Nanobody variants against a bacterial avidin family protein

The nanobody covers a surface of a bacterial avidin family protein where strands rich in aromatic and aliphatic side chains meet several loops of mixed polarity. All structures and changes in binding described here are computed by a model, and none has been measured.

Target sequence: MWVGTWHNQYGSRLTITDESDHRIQGSFRTALGDSAFAGEEAEISGIHQGECITFNFSTSSATGESICSFTGLLREGKLQTLWHVVSDSAVKPPAPGEQAQLMKLPWAHAVLTNADTFTRDS

Starting nanobody: EVQLLESGGGEVQPGGSLRLSCAASGFTVSTHFVSWYRQAPGKQREWVSYIDKSGDTEYAESVKGRFTISRDNAKNTLYLQMSSLRAEDTAVYYCAKVRSSVFRFILREEDFVWGQGTLVTVKP

Backbone model:
Amino acid sequence: MWVGTWHNQYGSRLTITDESDHRIQGSFRTALGDSAFAGEEAEISGIHQGECITFNFSTSSATGESICSFTGLLREGKLQTLWHVVSDSAVKPPAPGEQAQLMKLPWAHAVLTNADTFTRDS
Amino acid sequence: EVQLLESGGGEVQPGGSLRLSCAASGFTVSTHFVSWYRQAPGKQREWVSYIDKSGDTEYAESVKGRFTISRDNAKNTLYLQMSSLRAEDTAVYYCAKVRSSVFRFILREEDFVWGQGTLVTVKP
């Protein structure tokens, strides 16, 4: 059972609204409250099979474009995931009196990988 | 330089109450996302609650209804009011802020500035 509201270890919210036909639909809201991102929520989509799940979202803003993907397993009431974010660019810190610049990232610096654990709200 | 200093921890009986404080410097609490975490012995640090720059709050399910996050903008201080305390609430409590250099929608532990923590012990 995937439909519902989940929070990760940072308080970011995963809302799954549909799990029909082995698919996942919903949204992800970052706990980053003063982000330069355009929206506070990103749509997710993905698939599930048994207690395995994957879902992803993309972001597009003045800070660049990226895709984040999650692959996870539900065990003992916790959704344990690994995620990868791939970013097209990063914001270069500006010199005094200059505007921030986007810099395209080479592959070696474009990908971060980490783990999130989501717990279901009641 | 961003600094966070927690205080107010101590020993308390089950069912008791404590108020934790987090004095902040180097940024303005009222215009930033700030949060409380805790780490029990032998466990990973876990999120407890946050308040965003709009004043909207969220709580981990395990503390909802018992803990209240708030801030005093004049004192630049974040608070966690804890009530109905249980043995499983025993932990070091930390406040945290996301670094201003983070431009990524997904977070990881290295994205945060952490305080040094304050110990809360709920006696058996």
């Amino acid at each position: 059972m995937w439909v519902g509201t989940w929070h990760n270890q940072y308080g970011s919210r995963l809302t799954i609204t549909d799990e029909s036909d082995h698919r996942i639909q919903g949204s992800f809201r970052t706990a980053l409250g003063d982000s330069a991102f355009a929206g506070e929520e990103a749509e997710i989509s993905g698939i599930h099979q048994g207690e395995c799940i994957t879902f992803n979202f993309s972001t597009s803003s003045a800070t660049g474009e990226s895709i984040c993907s999650f692959t996870g397993l539900l065990r003992e009431g916790k959704l344990q995931t690994l995620w990868h974010v791939v970013s097209d660019s990063a914001v270069k810190p500006p010199a005094p009196g200059e505007q921030a610049q986007l810099m395209k990232l080479p592959w070696a610096h474009a990908v971060l990988t980490n783990a999130d654990t989501f717990t279901r709200d009641s | 330089e961003v600094q966070l200093l927690e205080s107010g921890g101590g020993e308390v009986q089950p069912g008791g109450s404590l108020r934790l404080s987090c004095a902040a410097s180097g940024f303005t609490v009222s215009t930033h996302f700030v949060s409380w975490y805790r780490q029990a012995p032998g466990k990973q640090r876990e999120w407890v609650s946050y308040i965003d720059k709009s004043g909207d709050t969220e709580y981990a399910e395990s503390v909802k209804g018992r803990f209240t996050i708030s801030r005093d903008n004049a004192k630049n201080t974040l608070y966690l009011q804890m009530s109905s305390l249980r043995a499983e609430d025993t932990a070091v409590y930390y406040c945290a802020k996301v670094r201003s250099s983070v431009f990524r929608f997904i977070l990881r532990e290295e994205d945060f500035v952490w305080g040094q923590g304050t110990l809360v012990t709920v006696k058996p």

Residues are numbered sequentially along each chain, without an antibody numbering scheme. At the start, CDR3 residues F105 and I106 lie in a hydrophobic pocket lined by target F28, F37, F57, F70 and W83. Framework residues Y37 and W47 meet target Y10, while CDR2 makes polar contacts with target R29. Each variant is made from, and compared with, the best nanobody so far, called the working design.

R104G removes a CDR3 side chain that rests against target V85 and L112. The mutation is expected to reduce affinity and is not kept. The variant cannot be placed reliably on the target. Glycine may both forfeit the packing of arginine's aliphatic stem and make the loop too flexible.

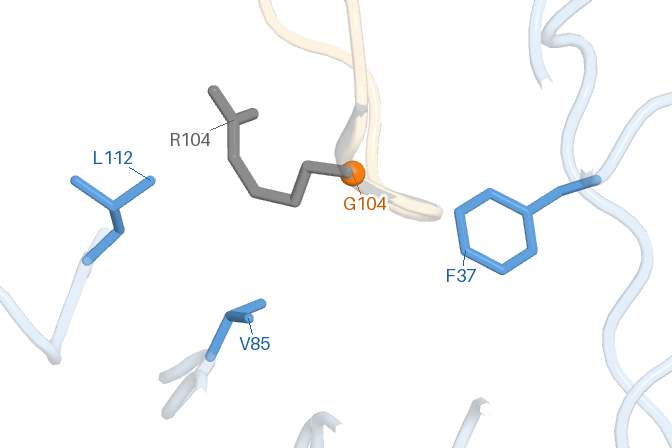
R104G beside target F37, V85 and L112, with the old side chain in gray, the new residue in orange and the target's residues in blue. Throughout, dashed lines are the polar contacts of just the one model drawn; some don't hold up in repeat predictions, and the text doesn't count them.

F103K replaces a CDR3 ring that touches target T63 and V91. This is expected to enhance affinity, and the variant becomes the working design. K103 leaves V91 but stays against T63 and adds a backbone hydrogen bond to it, while binder Y37 gains a hydrogen bond to the backbone of target Y10. These bonds may reflect better seating of the nanobody.

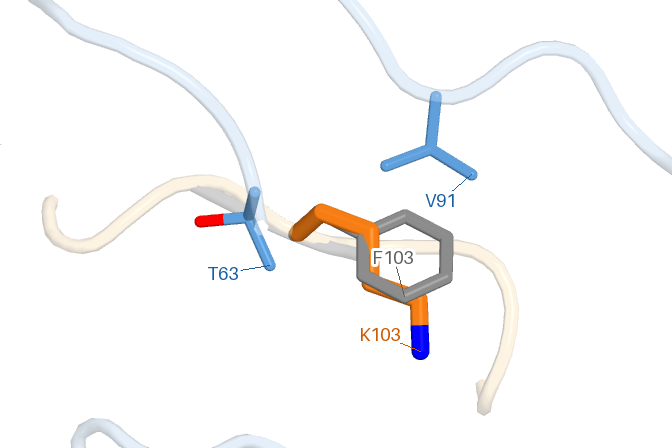
F103K with target T63 and V91.

L107F enlarges a CDR3 leucine that now lies against target L32. Predicted affinity is about the same, so leucine stays. The ring reaches target Y10 as well as L32. Nearby, binder I106 trades target V85 for D116, and binder R108 picks up target N114, apparently for no net benefit.

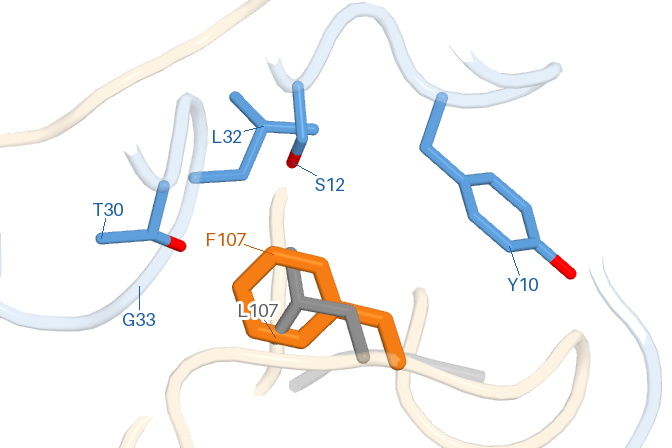
L107F among target Y10, S12, T30, L32 and G33.

E109W alters a CDR3 residue whose backbone hydrogen bonds to target Y10. A large reduction in affinity is expected, and glutamate is retained. The nanobody adopts a different pose, with W109 against target A90, V91, K92 and M103 and hydrogen bonded to the backbones of the first two. The bulky indole may be incompatible with the original arrangement around Y10.

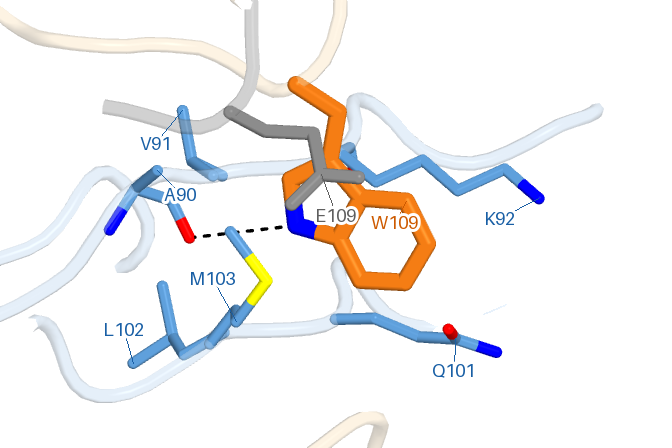
E109W with target A90, V91, K92, Q101, L102 and M103, the old binder overlaid on the new pose.

S100F puts a ring on a CDR3 position that only grazes target D34. It is expected to reduce affinity sharply and is set aside. No dependable model of the complex emerges. A large hydrophobic group may fit poorly beside this acidic loop residue, or may disturb the shape of CDR3.

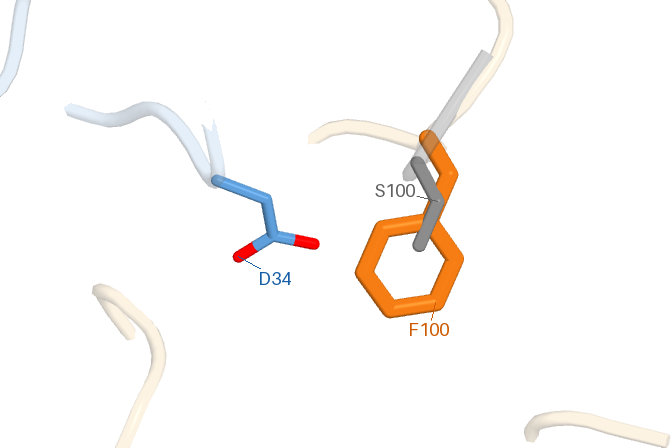
S100F near target D34, with the variant overlaid on the earlier pose.

F105K changes the CDR3 residue that sits among target F28, T30, F37, E40, A42, F57 and T59 and makes a backbone hydrogen bond to T30. Predicted affinity falls steeply, and the working design is unchanged. The model finds no convincing binding arrangement, probably because burying a charge in this largely nonpolar pocket is costly.

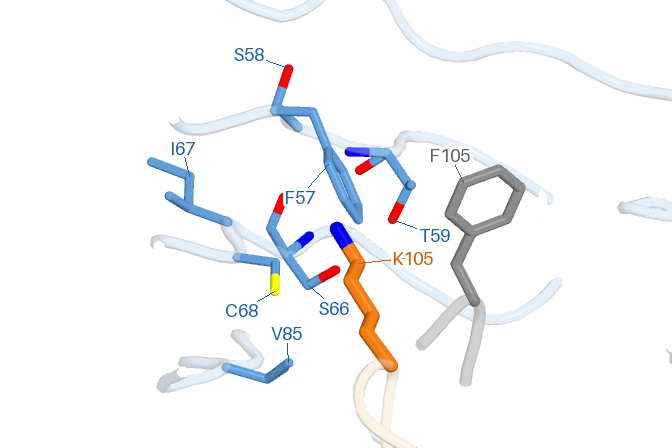
F105K overlaid on the earlier pose, with target residues including F57, T59, C68 and V85.

The next variant combines S35A in CDR1, Y50M and D52P in CDR2, and K103L in CDR3. Beforehand, S35 has no stable target contact, Y50 hydrogen bonds to target R29, D52 brushes that arginine, and K103 engages target T63. Together the mutations are expected to enhance affinity, and all four enter the working design. L103 keeps the T63 contacts and adds target V91, M50 meets target L32, and A35 and P52 make no lasting contact. Binder E58 loses its hydrogen bond to target H7 and its salt bridge with target R13. Added nonpolar packing may outweigh the polar losses, but no single mutation can be credited.

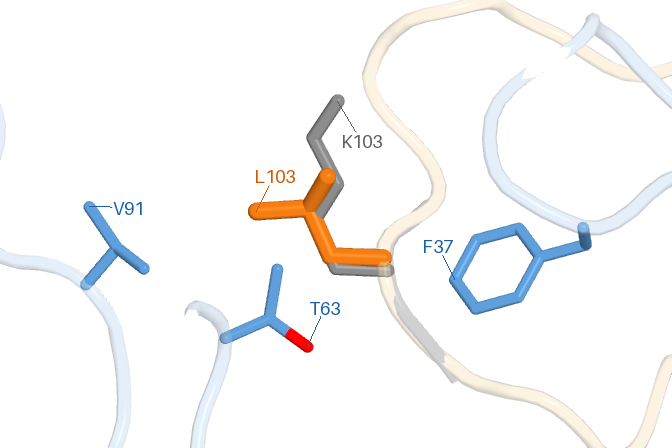
K103L with target F37, T63 and V91.

I106L moves the branch point of a CDR3 side chain surrounded by target F28, C68, F70, W83 and V85. Affinity is expected to remain essentially unchanged, and isoleucine is kept. Leucine preserves these contacts and adds target F57, suggesting that this part of the pocket accepts either aliphatic shape.

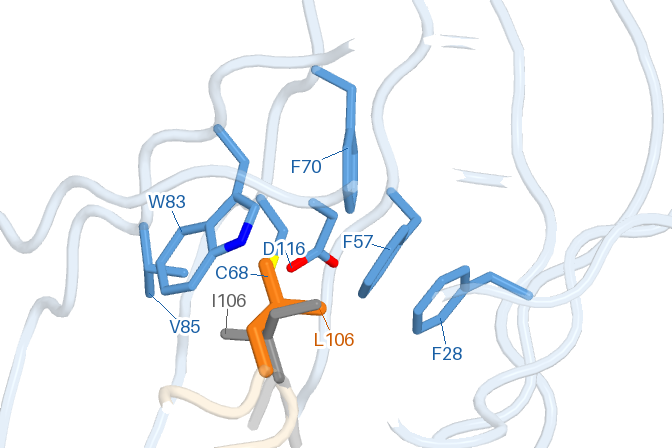
I106L among target F28, F57, C68, F70, W83, V85 and D116.

K97R affects a residue at the base of CDR3 that has no consistent target contact. The mutation is expected to reduce affinity and is dropped. R97 forms a salt bridge with target D34, and binder L103 shifts from target T63 to W83 and L112. Binder R108 also reaches W83, while binder R104 and I106 lose target L112 and F28, respectively. The new bridge may come at the price of a less well seated loop.

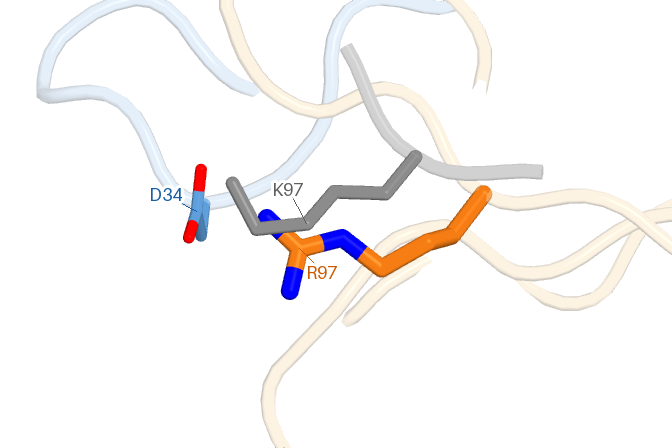
K97R with target D34.

M50E places an acid in CDR2 where methionine touches target L32. Reduced affinity is predicted, so methionine remains. E50 only skims target G11 and A31, although binder E58 regains its salt bridge with target R13. The likely cost is the exchange of nonpolar packing for a charge without a partner.

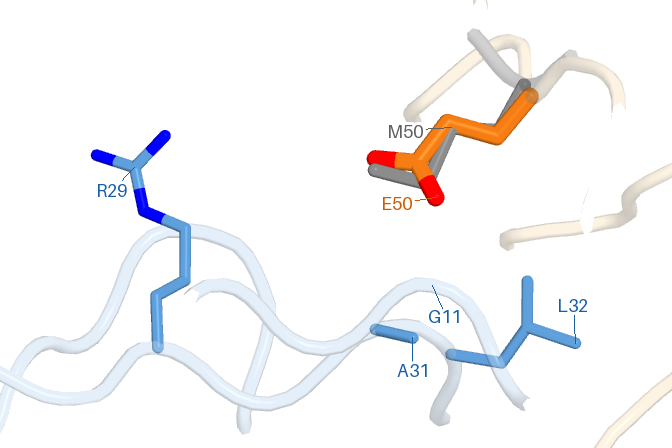
M50E with target G11, R29, A31 and L32.

R104W, F105D, E109L and F112Y are made together in CDR3. In the working design, R104 touches target L112, F105 fills the pocket, and E109 and F112 both engage target Y10. The combination is expected to reduce affinity greatly and is not adopted. No reliable pose is obtained. Aspartate in the pocket is a plausible cause, given the result with lysine, but the four effects cannot be separated.

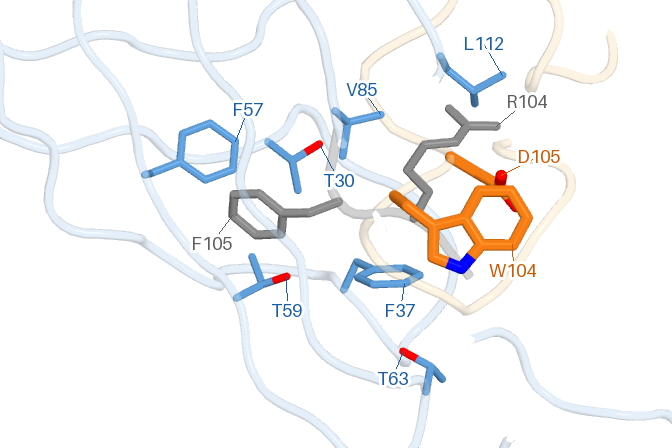
F105D and R104W overlaid on the earlier pose, with target T30, F37, F57, T59, T63, V85 and L112.

F105M swaps the ring lying against target F28, F37, F57 and their neighbors for a flexible thioether chain. Enhanced affinity is expected, and this variant becomes the working design. M105 retains the backbone hydrogen bond to target T30 and all the packing except that with target E40. Methionine may adapt more easily to the pocket while remaining nonpolar, though the contacts alone do not explain the gain.

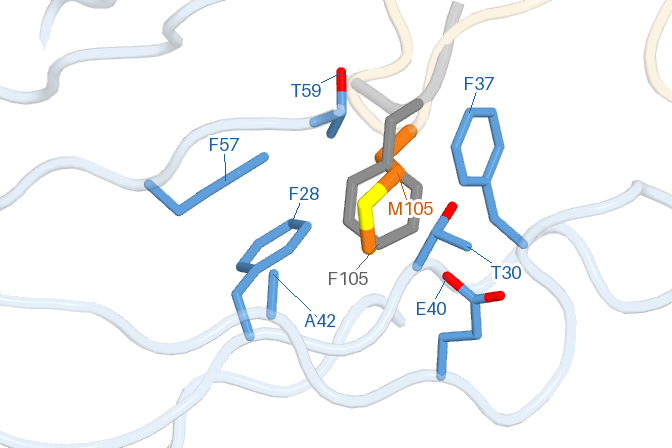
F105M among target F28, T30, F37, E40, A42, F57 and T59.

E110Y replaces a CDR3 glutamate with no persistent target contact. It is expected to reduce affinity and is not carried forward. Tyrosine makes no stable contact either, so the interface offers no direct explanation.

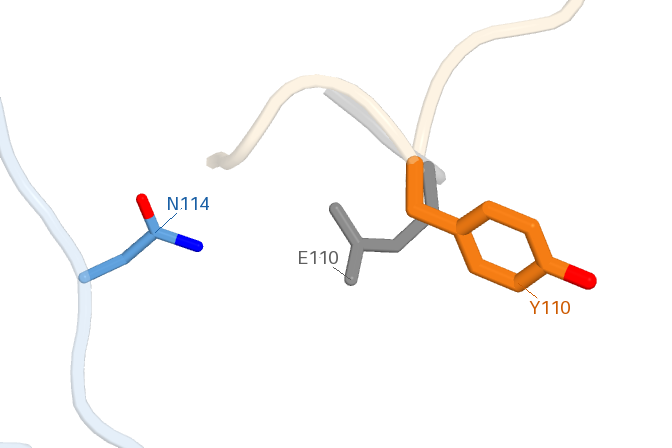
E110Y near target N114.

L107W introduces an indole where the CDR3 leucine now touches target Y10. Predicted affinity declines, and leucine again stays. W107 lies against target T30, A31 and L32 instead, binder F33 gains contact with L32, and binder E58 pairs with target R13. Since phenylalanine was tolerated in an earlier background, tryptophan may simply be too large to stay beside Y10.

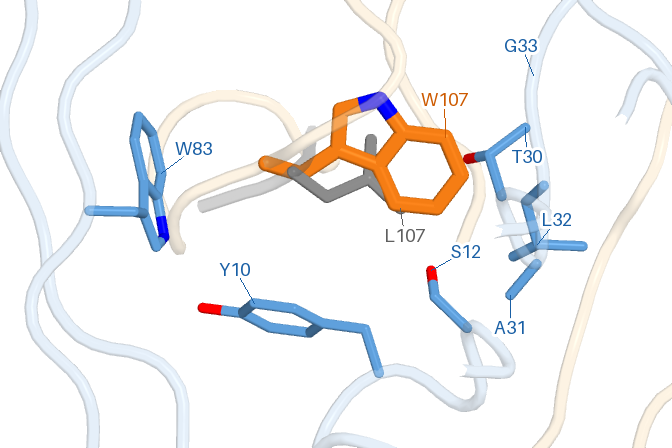
L107W with target Y10, S12, T30, A31, L32, G33 and W83.

Another variant joins S54D and E58D in CDR2 with L103R and M105A in CDR3. Of the old residues, S54 has no stable contact, E58 pairs with target R29, L103 touches target T63 and V91, and M105 occupies the pocket. Affinity is expected to be much reduced, and none of the four is kept. D54 makes no lasting contact, D58 keeps the salt bridge and hydrogen bonds to target H7, and R103 loses V91. A105 keeps its backbone hydrogen bond but packs against only target F37 and F57, and binder I106 loses target F28. An underfilled pocket is a reasonable inference, although M105A is not tested alone.

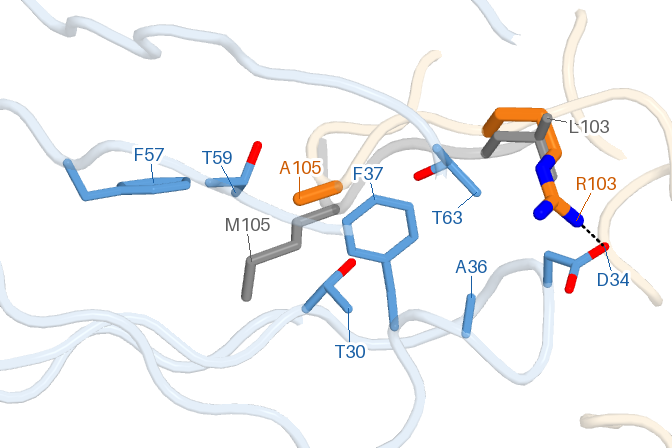
M105A and L103R with target T30, D34, A36, F37, F57, T59 and T63.

The best design overall carries S35A, Y50M, D52P, F103L and F105M relative to the start. Its predicted affinity is far higher than that of the starting nanobody, and its interface is modelled with moderate confidence.

Final nanobody: EVQLLESGGGEVQPGGSLRLSCAASGFTVSTHFVAWYRQAPGKQREWVSMIPKSGDTEYAESVKGRFTISRDNAKNTLYLQMSSLRAEDTAVYYCAKVRSSVLRMILREEDFVWGQGTLVTVKP

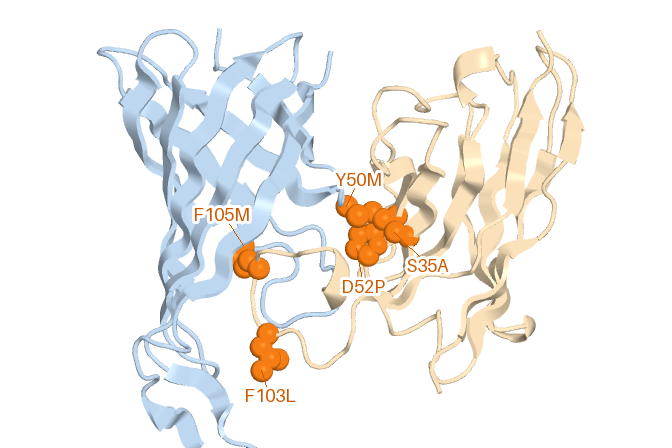
The final complex, with the target in pale blue, the binder in pale orange and side chains that differ from the start as orange spheres.

Against this target, the predictions favor a CDR3 that fills the aromatic pocket with substantial nonpolar side chains: methionine ahead of phenylalanine at binder position 105, and isoleucine or leucine at 106. Position 103, beside target T63, needs no ring; lysine outperforms phenylalanine, and leucine is favored as part of a combination. Arginine is preferred to glycine at 104, and methionine to glutamate at CDR2 position 50. Binder Y37, W47, L107, F112 and the backbone of E109 gather around target Y10, while binder E58 pairs with target R29.

The predictions disfavor charge at binder position 105, and probably a very small side chain there. They also disfavor the aromatic replacements tried at 100, 109 and 110, tryptophan at 107, and arginine at 97. Extra contacts appear to count for little when they disturb the way CDR3 sits on the target.